The target is methylenetetrahydrofolate reductase from Weissella, possibly one domain of it: MEKTIKYSLEISTPATVGEQEDLIRQLQTLPRDEIEFIAITIGAGGSIELATPVLSFIQLLLECINVPIVPHVTGSHQTQAQVQELLRKLSGMGIQTVLAVRGDGEPNAFGHGDDLIRFIEKTGEFEVLGAAYPEGHPEDDNLQQTIQTVERKRLAGAKALMTQVVMDNHRLYQFQQALKTAQVSMPLIIGVMPYVQRERVIKMIQLTQVTPSPVVQGLLTQTDVNAFKSEGLALTIKQIVDLRKHGYSHIHLFCQNDIAVVSELFQGL

The binder is a nanobody, with each chain numbered sequentially from its first residue; the starting design is: QVQLQESGGGLVQAGGSLRLSCAASGNTFSKKVMGWYRQAPGKEREFVAAINTRRGTTYADSVKGRFTISRDNAKNTVYLQMNSLKPEDTAVYYCASNYGNYWGQGTQVTVSS

The two are predicted to dock like this:
């Protein structure tokens, strides 16, 4: 029975400096005491050359935004030496928390996500978040392997795991029950996407292969843009309220840089 | 582009069973989420069941345990096995692909008490 939910937001670096400044101004309008952190993707590749524009934007965020900034760190398309150099730069910028996501790109510096978590933990400079997949990662053969991966990430030092987007709370609750039965204690940060644009929701399903709930599947047949947004926002609020009733206290919003939608959600919660 | 044709509807007594079929045209069926929706007179269309490209299934609470969706990718066909039918299941049943991007014409299911 937790009476307050804390939120985190996921953003990506806008293409232009003007758009970056606009995003920062929008972020500054949000109630600071409800935002636990802002996570930022580094983009494809993860190499330092490809990361430099994102690092510049992270520096701007650190100067302008008064909540922690949590960059994604991946092993994709780089060596362990390159990951070490990125970590050194992030530490030098004052970053204290990172989200470790192995990534699918080759060459990959790490065989599994827990290897990346352990590598970062050995620096002694960061709190490390990892990823969780309540419906299973494609490489998992069964639920038991999914649970064992969570345990390996716990043993590697993850402070919490952020879930893949949840479009059906019942599937999350089954996953949580399986963790409890296996006596695996790991705090979860629950990923939620606002259901405000039909095509974006369908694209997210295609990319993540998560299973939308019956009510979300009903929503997806709504082709009127304004009705979709209105009904979808109401469903998003109901989903978050249900998570609160089930004891979850930290919701991560996959908001796709749409801060106005985040504000609308807060007004209805 | 995609044409969907339902069959298998009809009149059945409560407690009975029916199997609906939906034949799809085109060569990308295996890459599409397929679903069944229904619409009773005077009501909005509602979700019944869906099966994704990896054969994962989702059911409305009102049909869970009684209905089973399946697909045969070699025949470009999705099925809905409906058991323990109730008068409340009376509706026109529609096959849809990709969350309603394409719809079939519908097949009537009538469950008498």

Every structure and every binding outcome described here is the output of a structure prediction model, and none has been measured.

Round 1 makes one substitution in the starting design, A50S. Position 50 is in CDR2, and in the model Ala50 only grazes the target's Gln217. What does a serine do in its place?

Result: the modelled interface improves, and Ser50 joins the working design. The new side chain forms a hydrogen bond with the target's Gln217. The likely reason is polarity: serine brings a hydroxyl to a polar neighbour, where alanine offers only a methyl group.

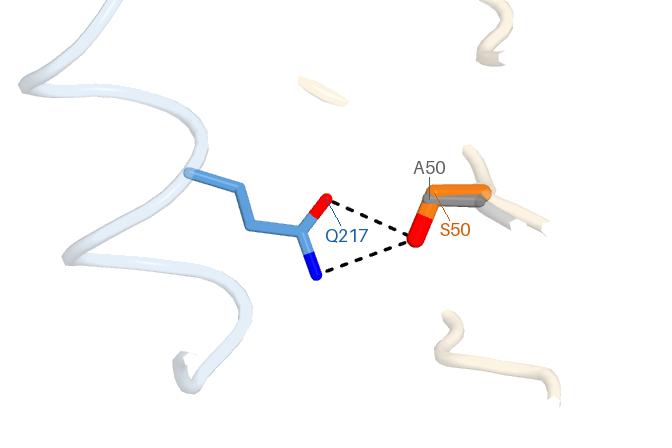
Close-up of A50S, with the old side chain in gray, the new one in orange and the target's Gln217 in blue. These views use one predicted model apiece and draw its polar contacts as dashes; the text goes by what most predictions agree on, which may be fewer bonds.

Round 2 turns to R55G, also in CDR2. Arg55 is large and positively charged, yet it has no lasting contact with the target in the model. What happens when its whole side chain is removed?

Result: the predicted effect is neutral, and the working design keeps Arg55. Gly55 has no lasting contact with the target either. Presumably little changes because the arginine side chain was not engaged with the target to begin with.

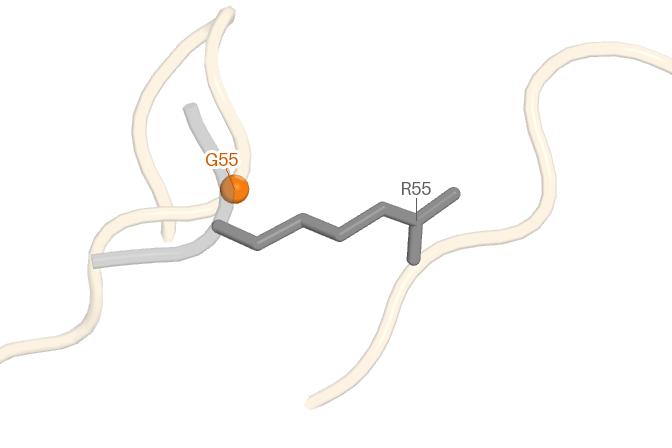
Close-up of R55G, where no target residue is close enough to be drawn.

Round 3 combines three substitutions: T58M and Y59G in CDR2, and N98L in CDR3. In the working design Thr58 lies against the target's Pro214, Tyr59 just brushes that same proline, and Asn98 has only a slight contact with the target's Arg198. How does the trio fare?

Result: it is predicted to weaken binding by a large margin, and none of the three is kept. The contacts do not explain this. Met58 reaches the target's Thr211 as well as Pro214, Leu98 lightly touches Ile202 and Gln206 in addition to Arg198, and Gly59 still brushes Pro214. Since the three arrive together, the loss cannot be assigned to any one of them.

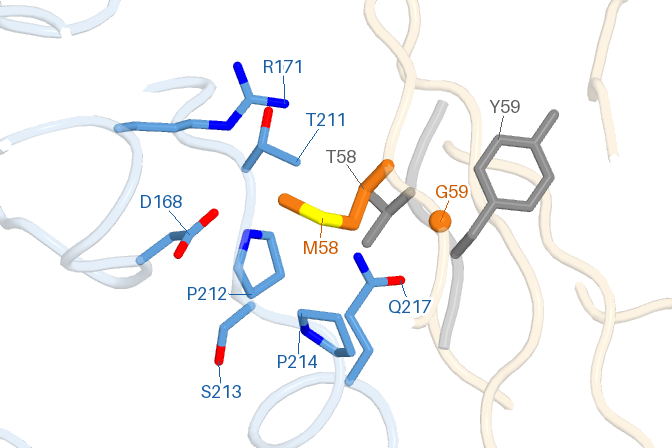
Close-up of T58M and Y59G, with target residues including Arg171, Thr211, Pro214 and Gln217.

Round 4 tests Y99F in CDR3. Tyr99 sits among the target's Ile205, Pro212, Gln217 and Leu220, while its backbone hydrogen-bonds to Arg198. Phenylalanine keeps the aromatic ring and drops the hydroxyl. Does that matter?

Result: the substitution ranks worse, so Tyr99 stays. The contacts give no clear reason. Phe99 keeps the backbone hydrogen bond and all the old neighbours, and adds the target's Ile202. Elsewhere in CDR2, Thr53 now hydrogen-bonds to the target's Gln209, and the backbone of Thr57 to Arg171.

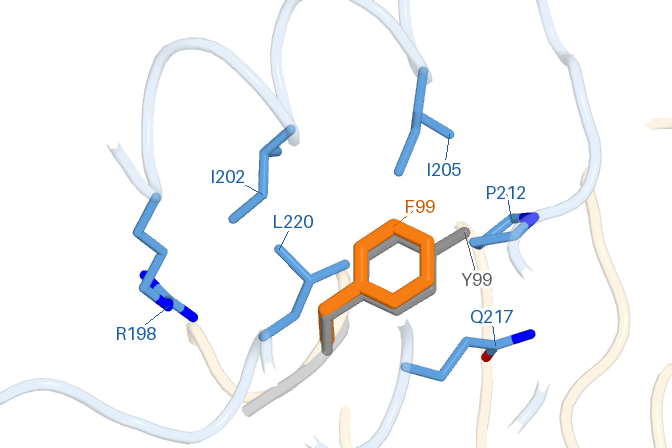
Close-up of Y99F, with the target's Arg198, Ile202, Ile205, Pro212, Gln217 and Leu220.

Round 5 stays at the same position with Y99S. The residue being replaced is again Tyr99, with its backbone bond to the target's Arg198 and its ring against Ile205, Pro212, Gln217 and Leu220. Can a small polar side chain serve here?

Result: there is a large predicted loss, and the working design is unchanged. The model does not settle on a reliable placement for Ser99, so its contacts cannot be read. The likely reason is size and polarity, because serine is too small and too polar to replace an aromatic ring among isoleucine, proline and leucine.

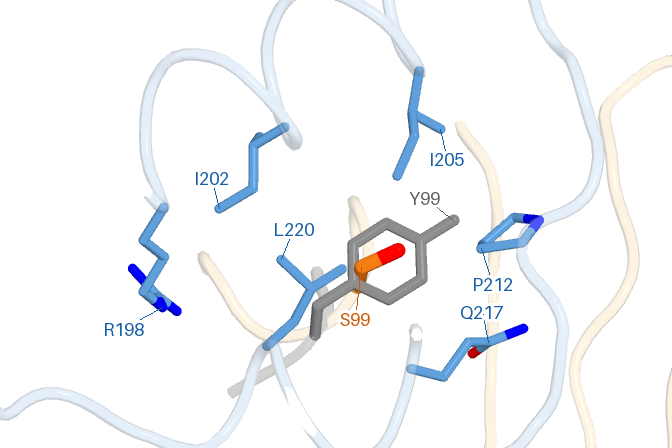
Close-up of Y99S, with the target's Arg198, Ile202, Ile205, Pro212, Gln217 and Leu220.

Round 6 makes Y59G by itself. Tyr59, in CDR2, only brushes the target's Pro214. What does losing the tyrosine side chain do when nothing else changes?

Result: the modelled interface deteriorates, though less severely than with the trio in round 3, and Tyr59 remains. Gly59 brushes Pro214 much as the tyrosine did, so contacts with the target do not account for the loss.

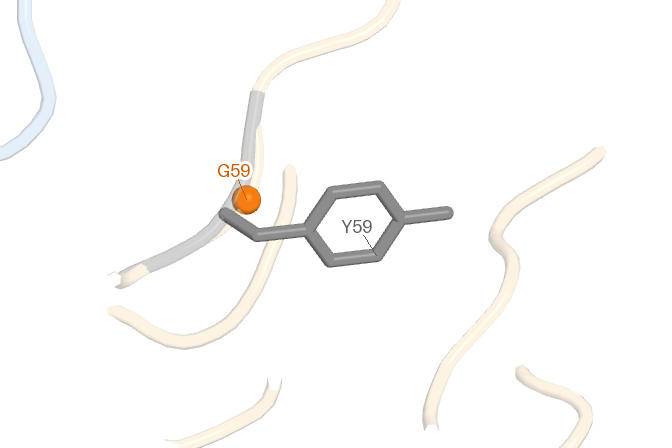
Close-up of Y59G, where no target residue is close enough to be drawn.

Round 7 introduces G56R in CDR2. Gly56 has no side chain and no lasting contact with the target. What can a long, positively charged residue find from here?

Result: the substitution is predicted to strengthen binding, and Arg56 enters the working design beside Ser50. Its side chain forms a salt bridge with the target's Glu135, lies against that residue and hydrogen-bonds to its backbone. Thr53 also hydrogen-bonds to Gln209, and the backbone of Thr57 to Arg171. Opposite charges are the likely reason: arginine is positive and Glu135 is negative.

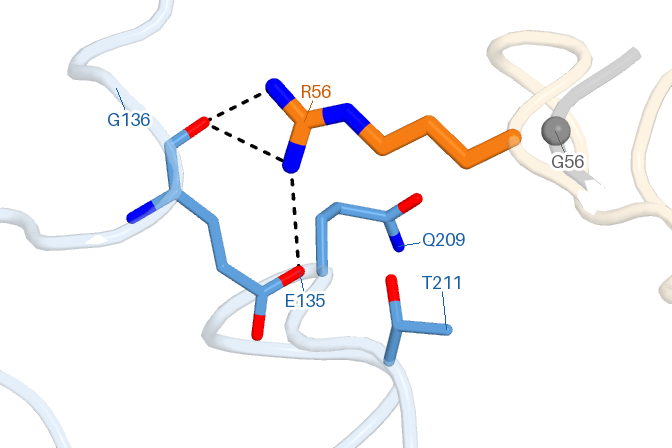
Close-up of G56R, with the target's Glu135, Gly136, Gln209 and Thr211.

Round 8 again changes three residues: T53I and T58Y in CDR2, and N101S in CDR3. In the working design Thr53 hydrogen-bonds to the target's Gln209, Thr58 rests against Pro214, and Asn101 hydrogen-bonds to Arg198. Can all three be exchanged at once?

Result: the set ranks far worse and is dropped. None of the new residues has a placement reliable enough to interpret. One possible factor is that isoleucine lacks the polar group threonine offers Gln209, but the three substitutions cannot be separated here.

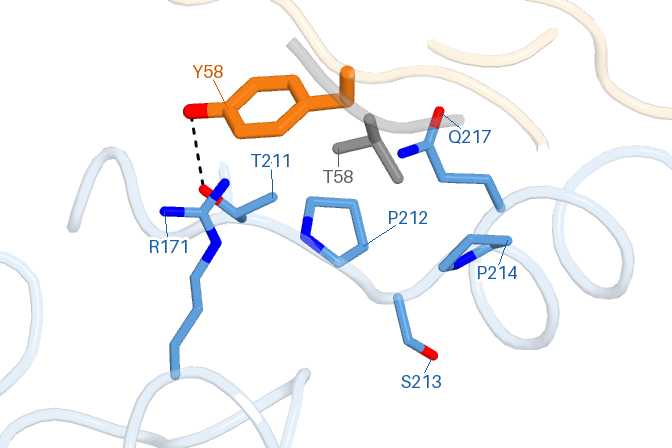
Close-up of T58Y, with target residues including Arg171, Thr211, Pro214 and Gln217.

Round 9 makes a small change in CDR3, G100S. Gly100 touches the target's Arg198 only lightly, between two residues that both bond to that arginine. Is there room for a serine?

Result: binding is predicted to weaken greatly, and Gly100 is retained. Ser100 has no dependable position in the model. Size may be the reason, since even a small side chain is an addition where glycine has none.

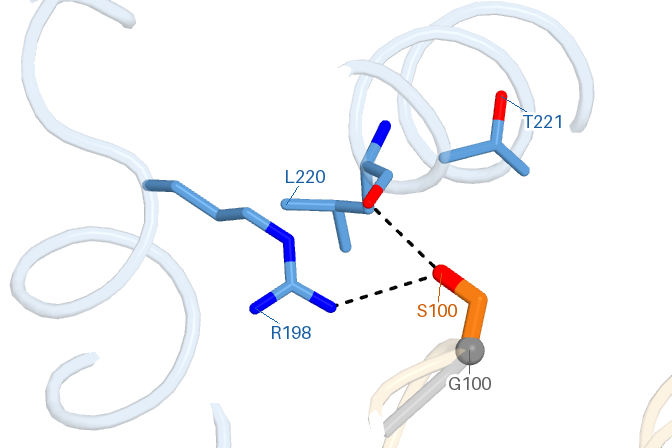
Close-up of G100S, with the target's Arg198, Leu220 and Thr221.

Round 10 tries T53S in CDR2. Thr53 hydrogen-bonds to the target's Gln209, and serine keeps a hydroxyl while losing a methyl group. Is the exchange noticeable?

Result: the prediction hardly moves, and the working design keeps Thr53. Ser53 only skims Gln209, without the hydrogen bond. This suggests that the bond from position 53 contributes little to the predicted binding.

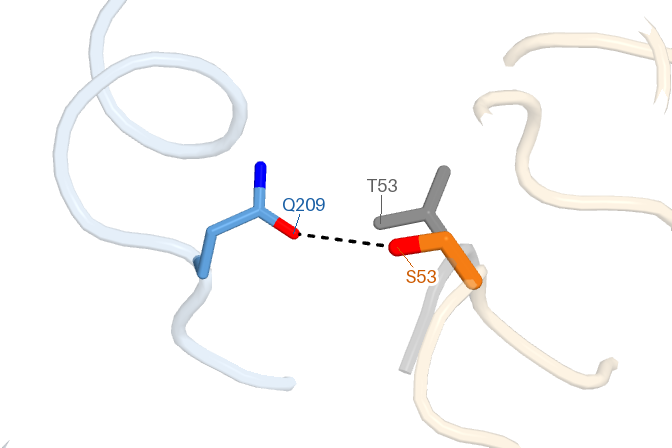
Close-up of T53S, with the target's Gln209.

Round 11 brings together R56H in CDR2 with Y99L and G100W in CDR3. Arg56 has its salt bridge, backbone hydrogen bond and close contact with the target's Glu135. Tyr99 has its backbone bond to Arg198 and its neighbours Ile205, Pro212, Gln217 and Leu220, while Gly100 lightly touches Arg198. What comes of changing all three?

Result: a large predicted loss follows, and the working design stands. The model gives no trustworthy placement for His56, Leu99 or Trp100. Replacing an aromatic ring with leucine and a glycine with bulky tryptophan could both plausibly disturb this region, but the combination does not show which substitution matters most.

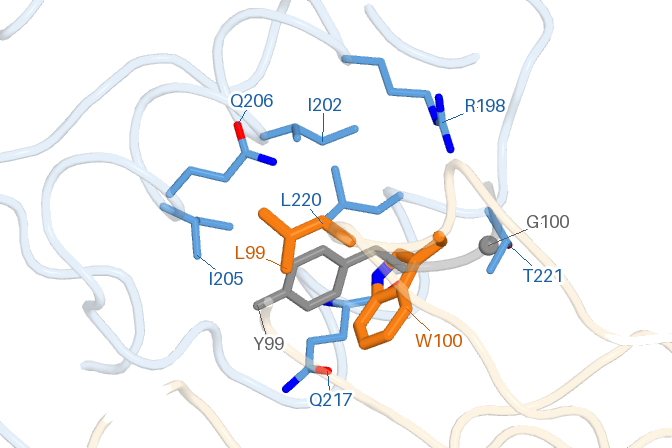
Close-up of Y99L and G100W, with target residues including Arg198, Ile202, Ile205, Gln217 and Leu220.

Round 12 pairs T58N in CDR2 with N98Q and Y99W in CDR3. Thr58 rests against the target's Pro214, and Asn98 has slight contacts with Arg198 and Ile202. Tyr99 holds Arg198 through its backbone and lies against Ile205, Pro212, Gln217 and Leu220. Does a larger aromatic ring at 99 work in this company?

Result: the modelled interface deteriorates sharply, and all three are set aside. No new side chain is placed with confidence. Tryptophan may be too large for the space tyrosine fills, but that remains a guess while the other two substitutions are present.

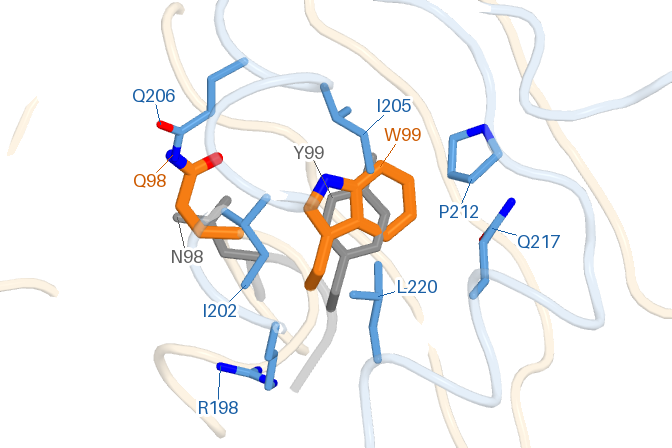
Close-up of Y99W and N98Q, with target residues including Arg198, Ile202, Ile205, Pro212 and Leu220.

Round 13 makes N101K, near the end of CDR3. Asn101 is polar and uncharged, and it hydrogen-bonds to the target's Arg198. How does a positively charged lysine compare?

Result: the predicted effect is strongly negative, and Asn101 stays. Lys101 loses the hydrogen bond and only grazes Arg198. In CDR2, Arg56 now lies against the target's Arg171, which has the same charge. Repulsion is the likely reason, since lysine and Arg198 are both positive.

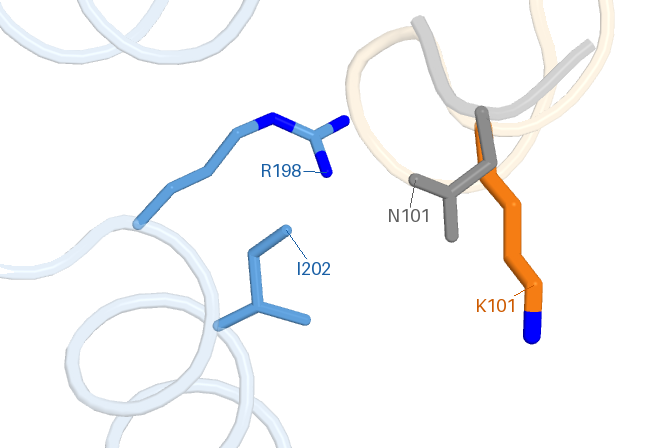
Close-up of N101K, with the target's Arg198 and Ile202.

Round 14 returns to CDR2 with R56Y. Arg56 forms a salt bridge with the target's Glu135, lies against it and hydrogen-bonds to its backbone. Tyrosine is also large and can also hydrogen-bond, but it is uncharged. Is that enough?

Result: the substitution ranks far worse, and Arg56 is kept. Tyr56 still lies against Glu135 and bonds to its backbone, but the salt bridge is gone. The missing positive charge is the likeliest explanation.

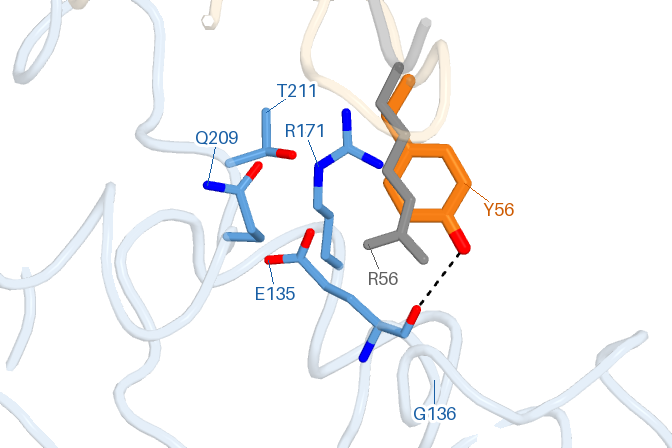
Close-up of R56Y, with the target's Glu135, Gly136, Arg171, Gln209 and Thr211.

Round 15 joins T53L and R54L in CDR2 with Y99F in CDR3. Thr53 hydrogen-bonds to the target's Gln209, and Arg54 lies against Pro138 and Gln209. Tyr99 has its backbone bond to Arg198 and its ring near Ile205, Pro212, Gln217 and Leu220. What do two leucines and a phenylalanine do together?

Result: a predicted gain, and all three enter the working design. Leu53 bonds to Gln209 through its backbone, Leu54 keeps the contacts of the old arginine, and Phe99 adds Ile202 to its neighbours. The unchanged Asn52 now lies against Gln209 and hydrogen-bonds to its backbone, while Arg56 loses its salt bridge with Glu135. Greasier side chains beside Pro138 and the isoleucines may help. Y99F ranks worse alone in round 4, on an earlier working design, so the gain may depend on the leucines or on the combination; no round isolates them.

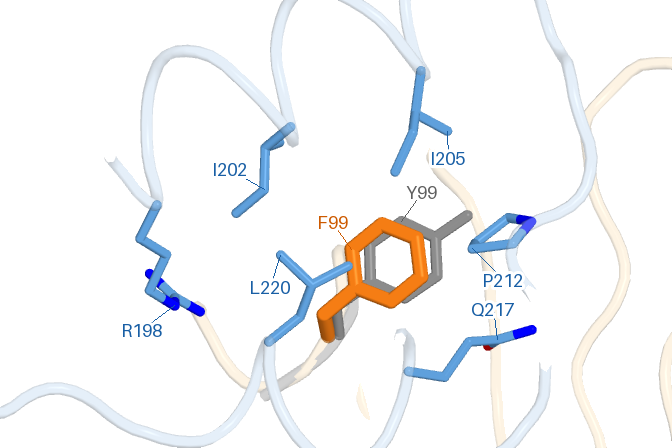
Close-up of Y99F, with the target's Arg198, Ile202, Ile205, Pro212, Gln217 and Leu220.

The best design overall is the one from round 15, carrying A50S, T53L, R54L, G56R and Y99F. It ranks far better than the starting design, and its interface is modelled with confidence. Its sequence is: QVQLQESGGGLVQAGGSLRLSCAASGNTFSKKVMGWYRQAPGKEREFVASINLLRRTTYADSVKGRFTISRDNAKNTVYLQMNSLKPEDTAVYYCASNFGNYWGQGTQVTVSS

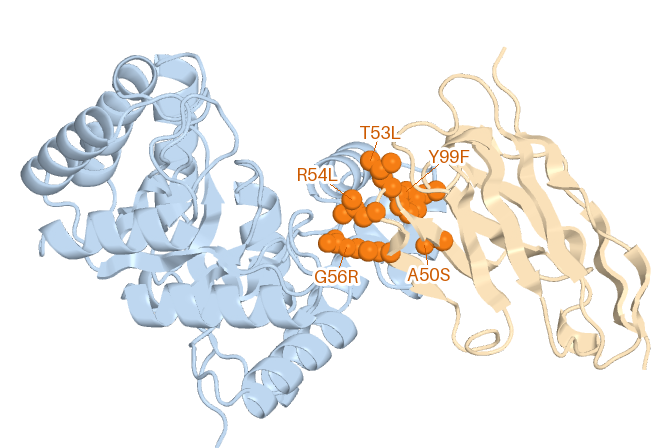
The whole final complex, with the target in pale blue, the binder in pale orange and the side chains that differ from the start as orange spheres.

What do the predictions favor against this target? At position 99 they favor an aromatic side chain for the greasy pocket of Ile202, Ile205, Pro212 and Leu220. Tyrosine and phenylalanine both appear in working designs, serine is strongly disfavored, and leucine and tryptophan fail only in company, so their own effects are uncertain. Beside it, position 100 is best left as glycine. Position 101 favors asparagine, a neutral partner for Arg198; a lysine there is to be avoided, and serine is untested alone.

In CDR2, position 50 favors a small polar residue that can bond to Gln217. Position 56 favors arginine near Glu135. Tyrosine there is costly, and although the salt bridge is absent from the final model, Arg56 still lies against Glu135 and hydrogen-bonds to the backbone of Glu135, Gly136 and Gln209. Position 53 tolerates serine, and leucine appears at 53 and 54 in the best design, though their separate contributions are unknown. Position 55 seems free to vary, at least in the early design where it is tested.

Tyr59 is worth keeping even though its contacts do not show why. Thr58 and Asn98 are changed only within losing groups, so keeping them is the cautious choice rather than a proven need. The framework residues Tyr37, Phe47 and Trp103 also line the modelled interface, against Pro214, Gln217 and Thr221, but no round tests them.